Researcher: A phenylalanine lies on the target strand that pairs with this 90-residue minibinder. The target is a DUF2188 domain-containing protein from Alphaproteobacteria.

Target sequence: MTIARYAVIRDAGKWRVNFEGMNYGYYDDAAAATAVAIQTAHKAGEGGYQAQVLVETLPMQFRIAWTYGEDALPAG

Starting binder: METLILEIKNNKKKLEFEIEKMPNSEEFPYILIVKAYEKGSKKPEPIFLLLDKEFGEEVVRAIKKGDIEALAELLKPQKEVSELIKEVKQ

Modeller: That is target F62, whose backbone hydrogen-bonds to binder F48. All structures and binding outcomes here are computed, and none is measured.

Researcher: Binder loop residue P46 only grazes target F62 and R63. I can afford only edits predicted to improve binding. Does P46W qualify?

Modeller: It doesn't; predicted binding is flat. The tryptophan reaches target I64, while binder E27 loses a hydrogen bond to target N18. The starting design remains the running best, on which each step builds.

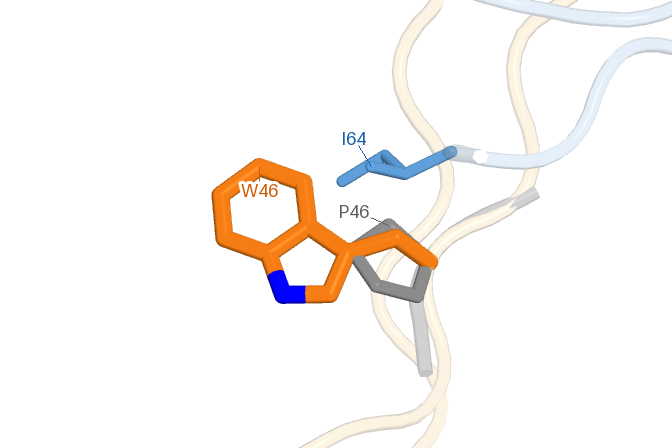
P46W near target I64, with the old side chain gray, the new one orange and target residues blue. Here and below, any dashes link polar atoms that lie close in one sampled model; the text follows the consensus of the predictions, so the two can differ.

Researcher: Binder E27 forms that hydrogen bond and a salt bridge with target R16. Does E27D hurt?

Modeller: Yes, it hurts predicted binding. Aspartate keeps the bridge but seems too short for target N18. Binder S25 and Q78 also lose contacts.

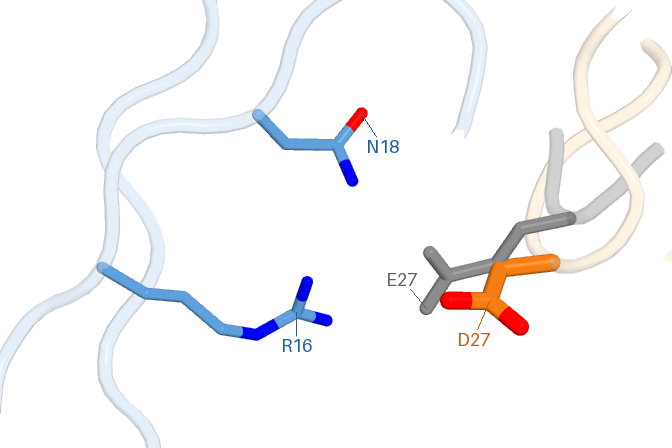
E27D beside target R16 and N18.

Researcher: On the binder's pairing strand, I47 rests against target Q61 and R63. True or false: I47K would cost binding.

Modeller: True, and the predicted loss is large. No reliable bound arrangement emerges. Lysine may sacrifice snug nonpolar contact while repelling target R63.

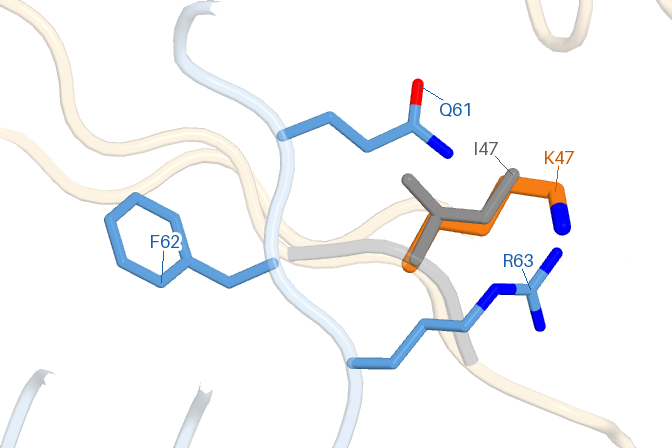
I47K with target Q61, F62 and R63.

Researcher: Along that strand, binder L50 touches target F62 and shares a backbone hydrogen bond with target M60. L50D: keep or toss?

Modeller: Toss; modelled binding worsens sharply, and the binder cannot be placed with confidence. Burying a charge against an aromatic ring is probably costly.

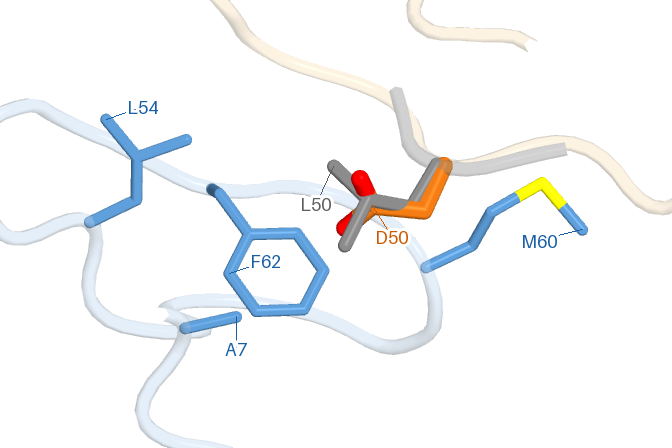
L50D laid onto the earlier design's pose, with target A7, L54, M60 and F62.

Researcher: Back to binder E27, the loop partner of target R16 and N18. What happens with E27K?

Modeller: Predicted binding deteriorates greatly. Lysine puts a positive charge near target R16, and binder F28 leaves target I9. Repulsion could explain why this fares worse than aspartate.

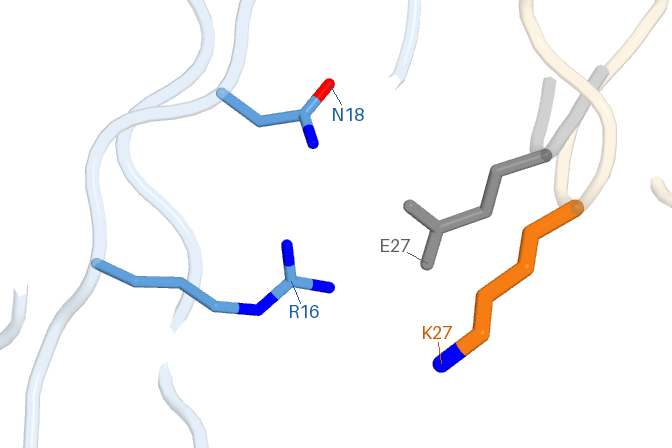
E27K beside target R16 and N18.

Researcher: Predict the consequence of L50Y, replacing the binder leucine that lies against target F62.

Modeller: Stronger engagement is expected, making this the running best. Tyrosine keeps the backbone bond to target M60 and touches target A7, L54 and F62. Its ring probably covers this nonpolar patch more fully, though contacts also shift elsewhere, including a new salt bridge from binder K43 to target E70.

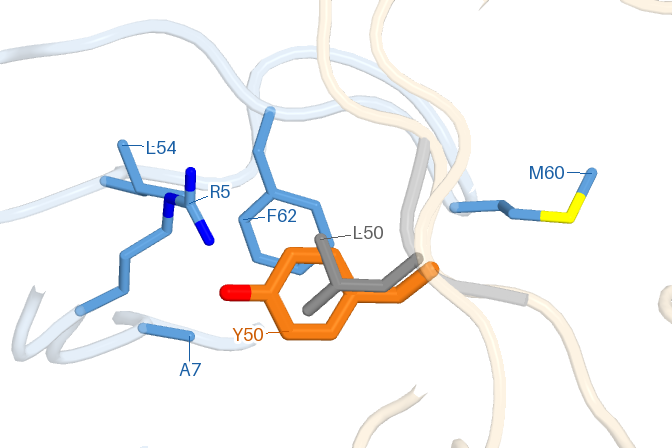
L50Y among target R5, A7, L54, M60 and F62.

Researcher: With Y50 carried forward, binder S25 skims target E20 and G21, and binder Q78 skims target P59, M60 and Q61. Does S25N with Q78H earn a place in my budget?

Modeller: It doesn't; predicted binding goes down. N25 hydrogen-bonds to target N18 and H78 stays marginal, while binder M22 and N24 lose their hold on target E20. Neither edit can be blamed alone.

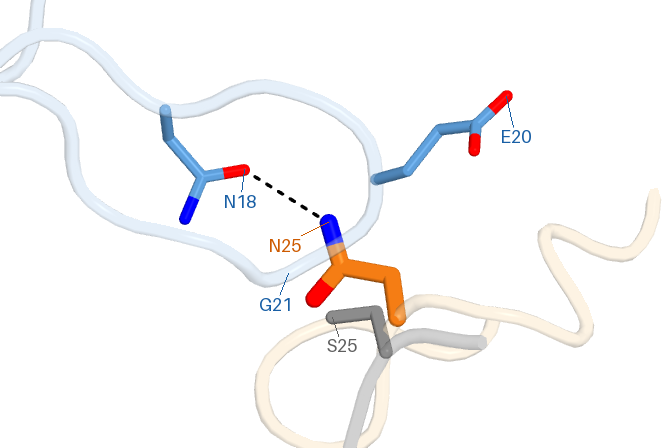
S25N with target N18, E20 and G21.

Researcher: Binder N24 hydrogen-bonds to target E20, which S25 brushes. Does N24K with S25N hurt?

Modeller: No, computed binding is essentially unchanged, so neither is kept. K24 forms a salt bridge with target E20, and N25 again bonds to target N18. Contacts lost by binder M22, K43 and P46 may offset those gains.

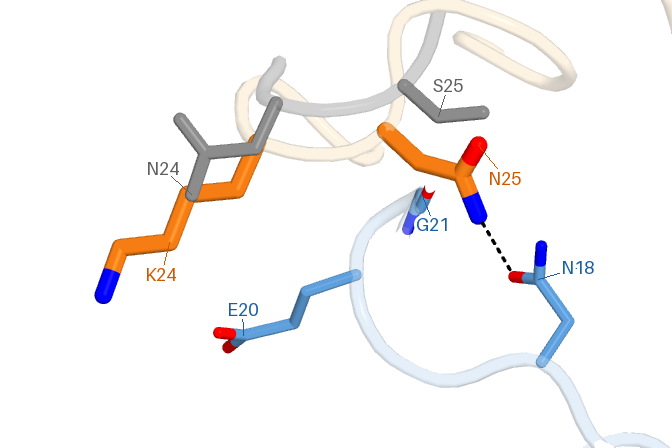
N24K and S25N with target N18, E20 and G21.

Researcher: Binder L49 leans on target Q61 from the pairing strand, and S25 sits lightly by target E20. True or false: S25K with L49M would cost binding.

Modeller: True, a great deal in the prediction. K25 meets target E20, but binder M22 and N24 let go of it, and M49 makes only glancing contact. Either the loop or the strand could be responsible.

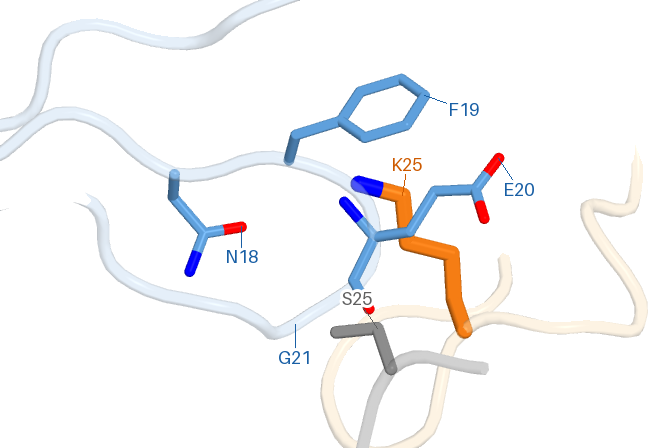
S25K near target N18, F19, E20 and G21.

Researcher: Binder F48 nestles among target R5, L54, F62 and I64, and L51 touches target M60. F48Y with L51F: keep or toss?

Modeller: Toss; expected binding is far worse. Y48 keeps the backbone pairing but loses target R5, and F51 has no lasting contact. The added hydroxyl, the bulkier residue at 51, or both may fit poorly.

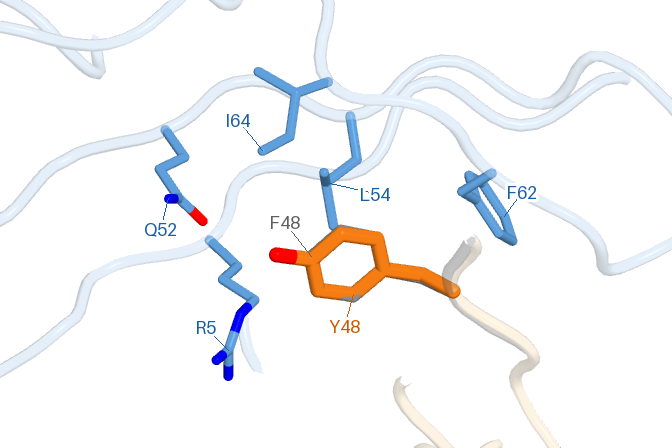
F48Y among target R5, Q52, L54, F62 and I64.

Researcher: Binder I31, on another strand, grazes target R5, while F48 fills the patch around target F62. What happens with I31K plus F48I?

Modeller: Predicted binding falls steeply, leaving no trustworthy arrangement. Losing the ring and placing lysine near an arginine are both plausible causes.

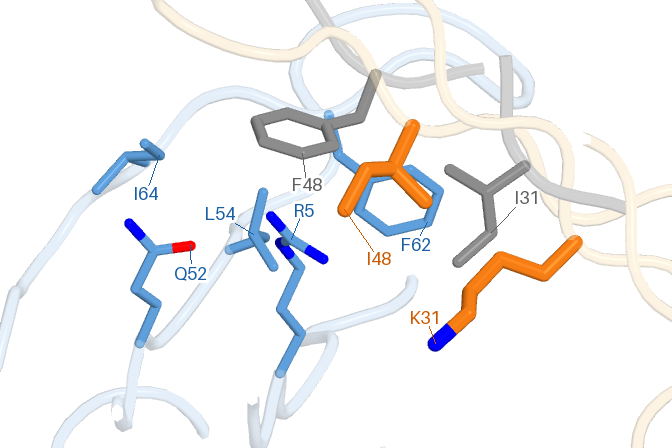
F48I and I31K with target R5, Q52, L54, F62 and I64.

Researcher: In the running best, binder P46 contacts target I64. Predict the consequence of P46E.

Modeller: No real change in engagement is expected, so proline stays. Glutamate merely skirts target F62, R63 and I64. Since tryptophan is also neutral, this position seems tolerant.

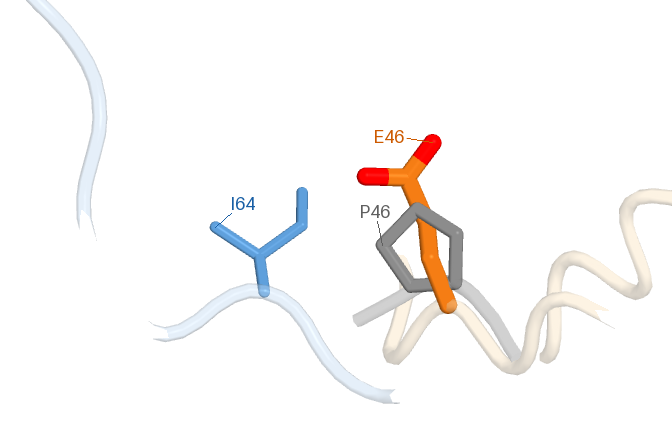
P46E near target I64.

Researcher: Binder S25 brushes target E20 and G21, and helix residue F55 just reaches target M60. Is S25K with F55I worth paying for?

Modeller: It isn't; modelled binding drops sharply. Neither new residue holds a contact, and binder M22 and N24 again lose target E20.

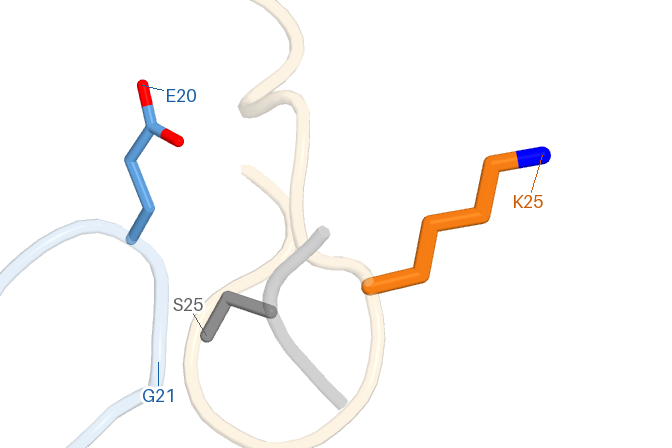
S25K beside target E20 and G21.

Researcher: Does F55I alone hurt, given how lightly that binder ring meets target M60?

Modeller: Yes, predicted binding suffers, though less. Isoleucine loses that contact, so the ring may help enclose target M60 or support the binder's fold. The milder loss suggests that S25K adds harm in the pair.

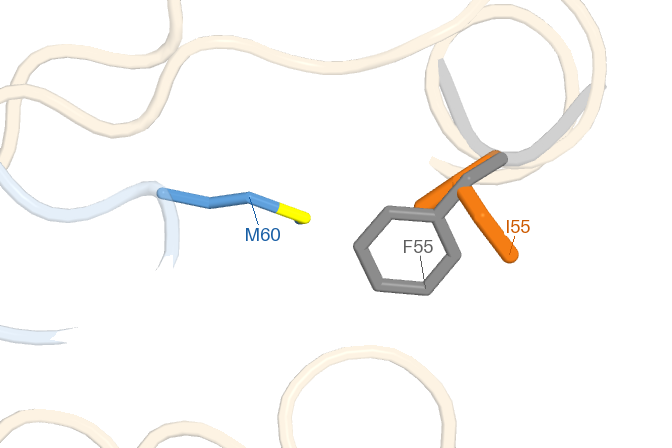
F55I near target M60.

Researcher: Binder strand residue I33 makes faint contact with target R5. True or false: I33V would cost binding.

Modeller: False; predicted binding is retained, and the running best stands. Valine has no stable target contact, suggesting that the original touch contributes little.

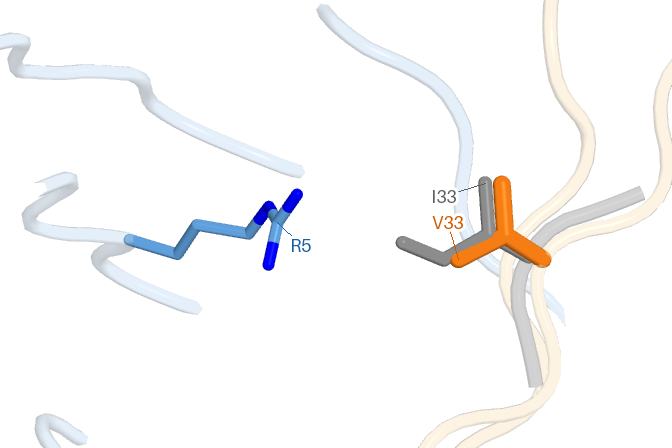
I33V near target R5.

Researcher: Binder loop residue Q78 hovers by target P59, M60 and Q61. Q78L: keep or toss?

Modeller: Either; computed binding is unaffected, so glutamine stays. Leucine settles against target M60, but that nonpolar contact apparently brings no net gain.

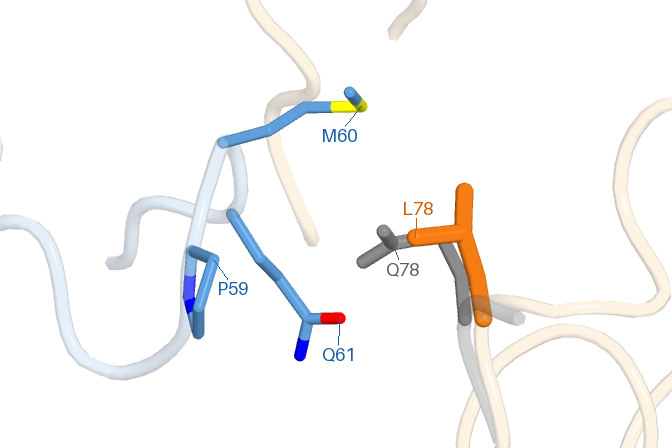
Q78L with target P59, M60 and Q61.

Researcher: Binder I47 lies against target Q61 and R63, and Y50 covers target A7, L54 and F62. What happens with I47E plus Y50V?

Modeller: Binding is predicted to deteriorate severely, with no dependable complex. Valine probably underfills the patch, and glutamate may spoil nonpolar contact despite the nearby arginine. This step cannot separate the two.

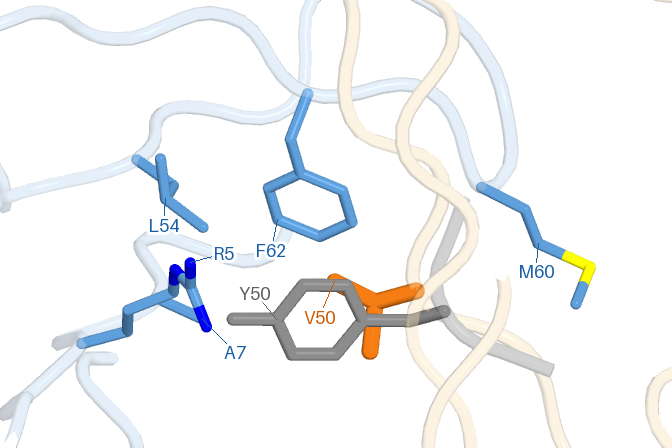
Y50V among target R5, A7, L54, M60 and F62.

Researcher: Binder M1, at the chain's start, and E7, in the first strand, make no sustained target contact. Predict the consequence of M1L with E7R.

Modeller: Stronger engagement is predicted, and both join the running best. Neither new residue holds on to the target. Binder L49 gains target M60, while binder N24 and P46 lose contacts. These shifts don't explain the improvement, and neither edit can be credited alone.

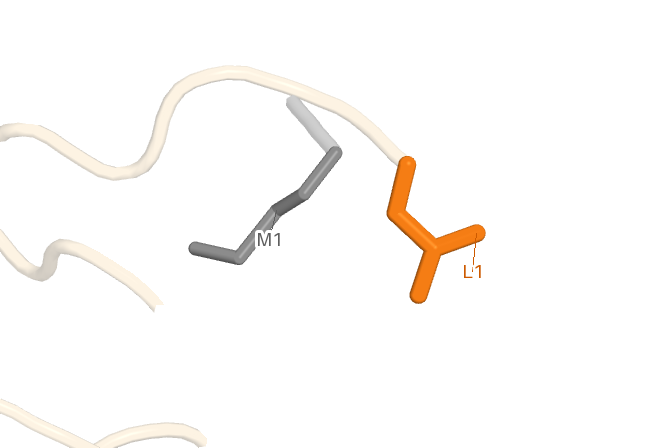
M1L with the old binder laid onto the new pose and no target residue close enough to draw.

Researcher: Which design is best overall?

Modeller: The one carrying M1L, E7R and L50Y, with a confidently modelled interface and better predicted binding than the start: LETLILRIKNNKKKLEFEIEKMPNSEEFPYILIVKAYEKGSKKPEPIFLYLDKEFGEEVVRAIKKGDIEALAELLKPQKEVSELIKEVKQ

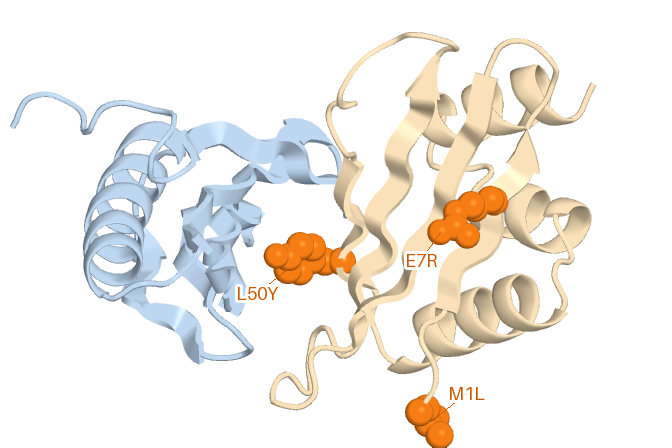
The final complex, with the target pale blue, the binder pale orange and side chains that differ from the start as orange spheres.

Researcher: What does this target want from a binder?

Modeller: The predictions favor a strand that pairs with target M60 and F62 and presents nonpolar surfaces. Binder I47 lies against target Q61 and R63, the F48 and Y50 rings cover the patch around target L54 and F62, and binder L49, L51 and F55 surround target M60. Around that core, binder E27, E20 and E80 meet target R16, R5 and R63 respectively, though only at 27 is a preference for glutamate tested.

They disfavor lysine at binder positions 27 and 47, aspartate at 27 and 50, isoleucine at 55 and probably lysine at 25. Positions 33 and 46 tolerate the edits tried, and extra contacts at the rim need not improve predicted binding.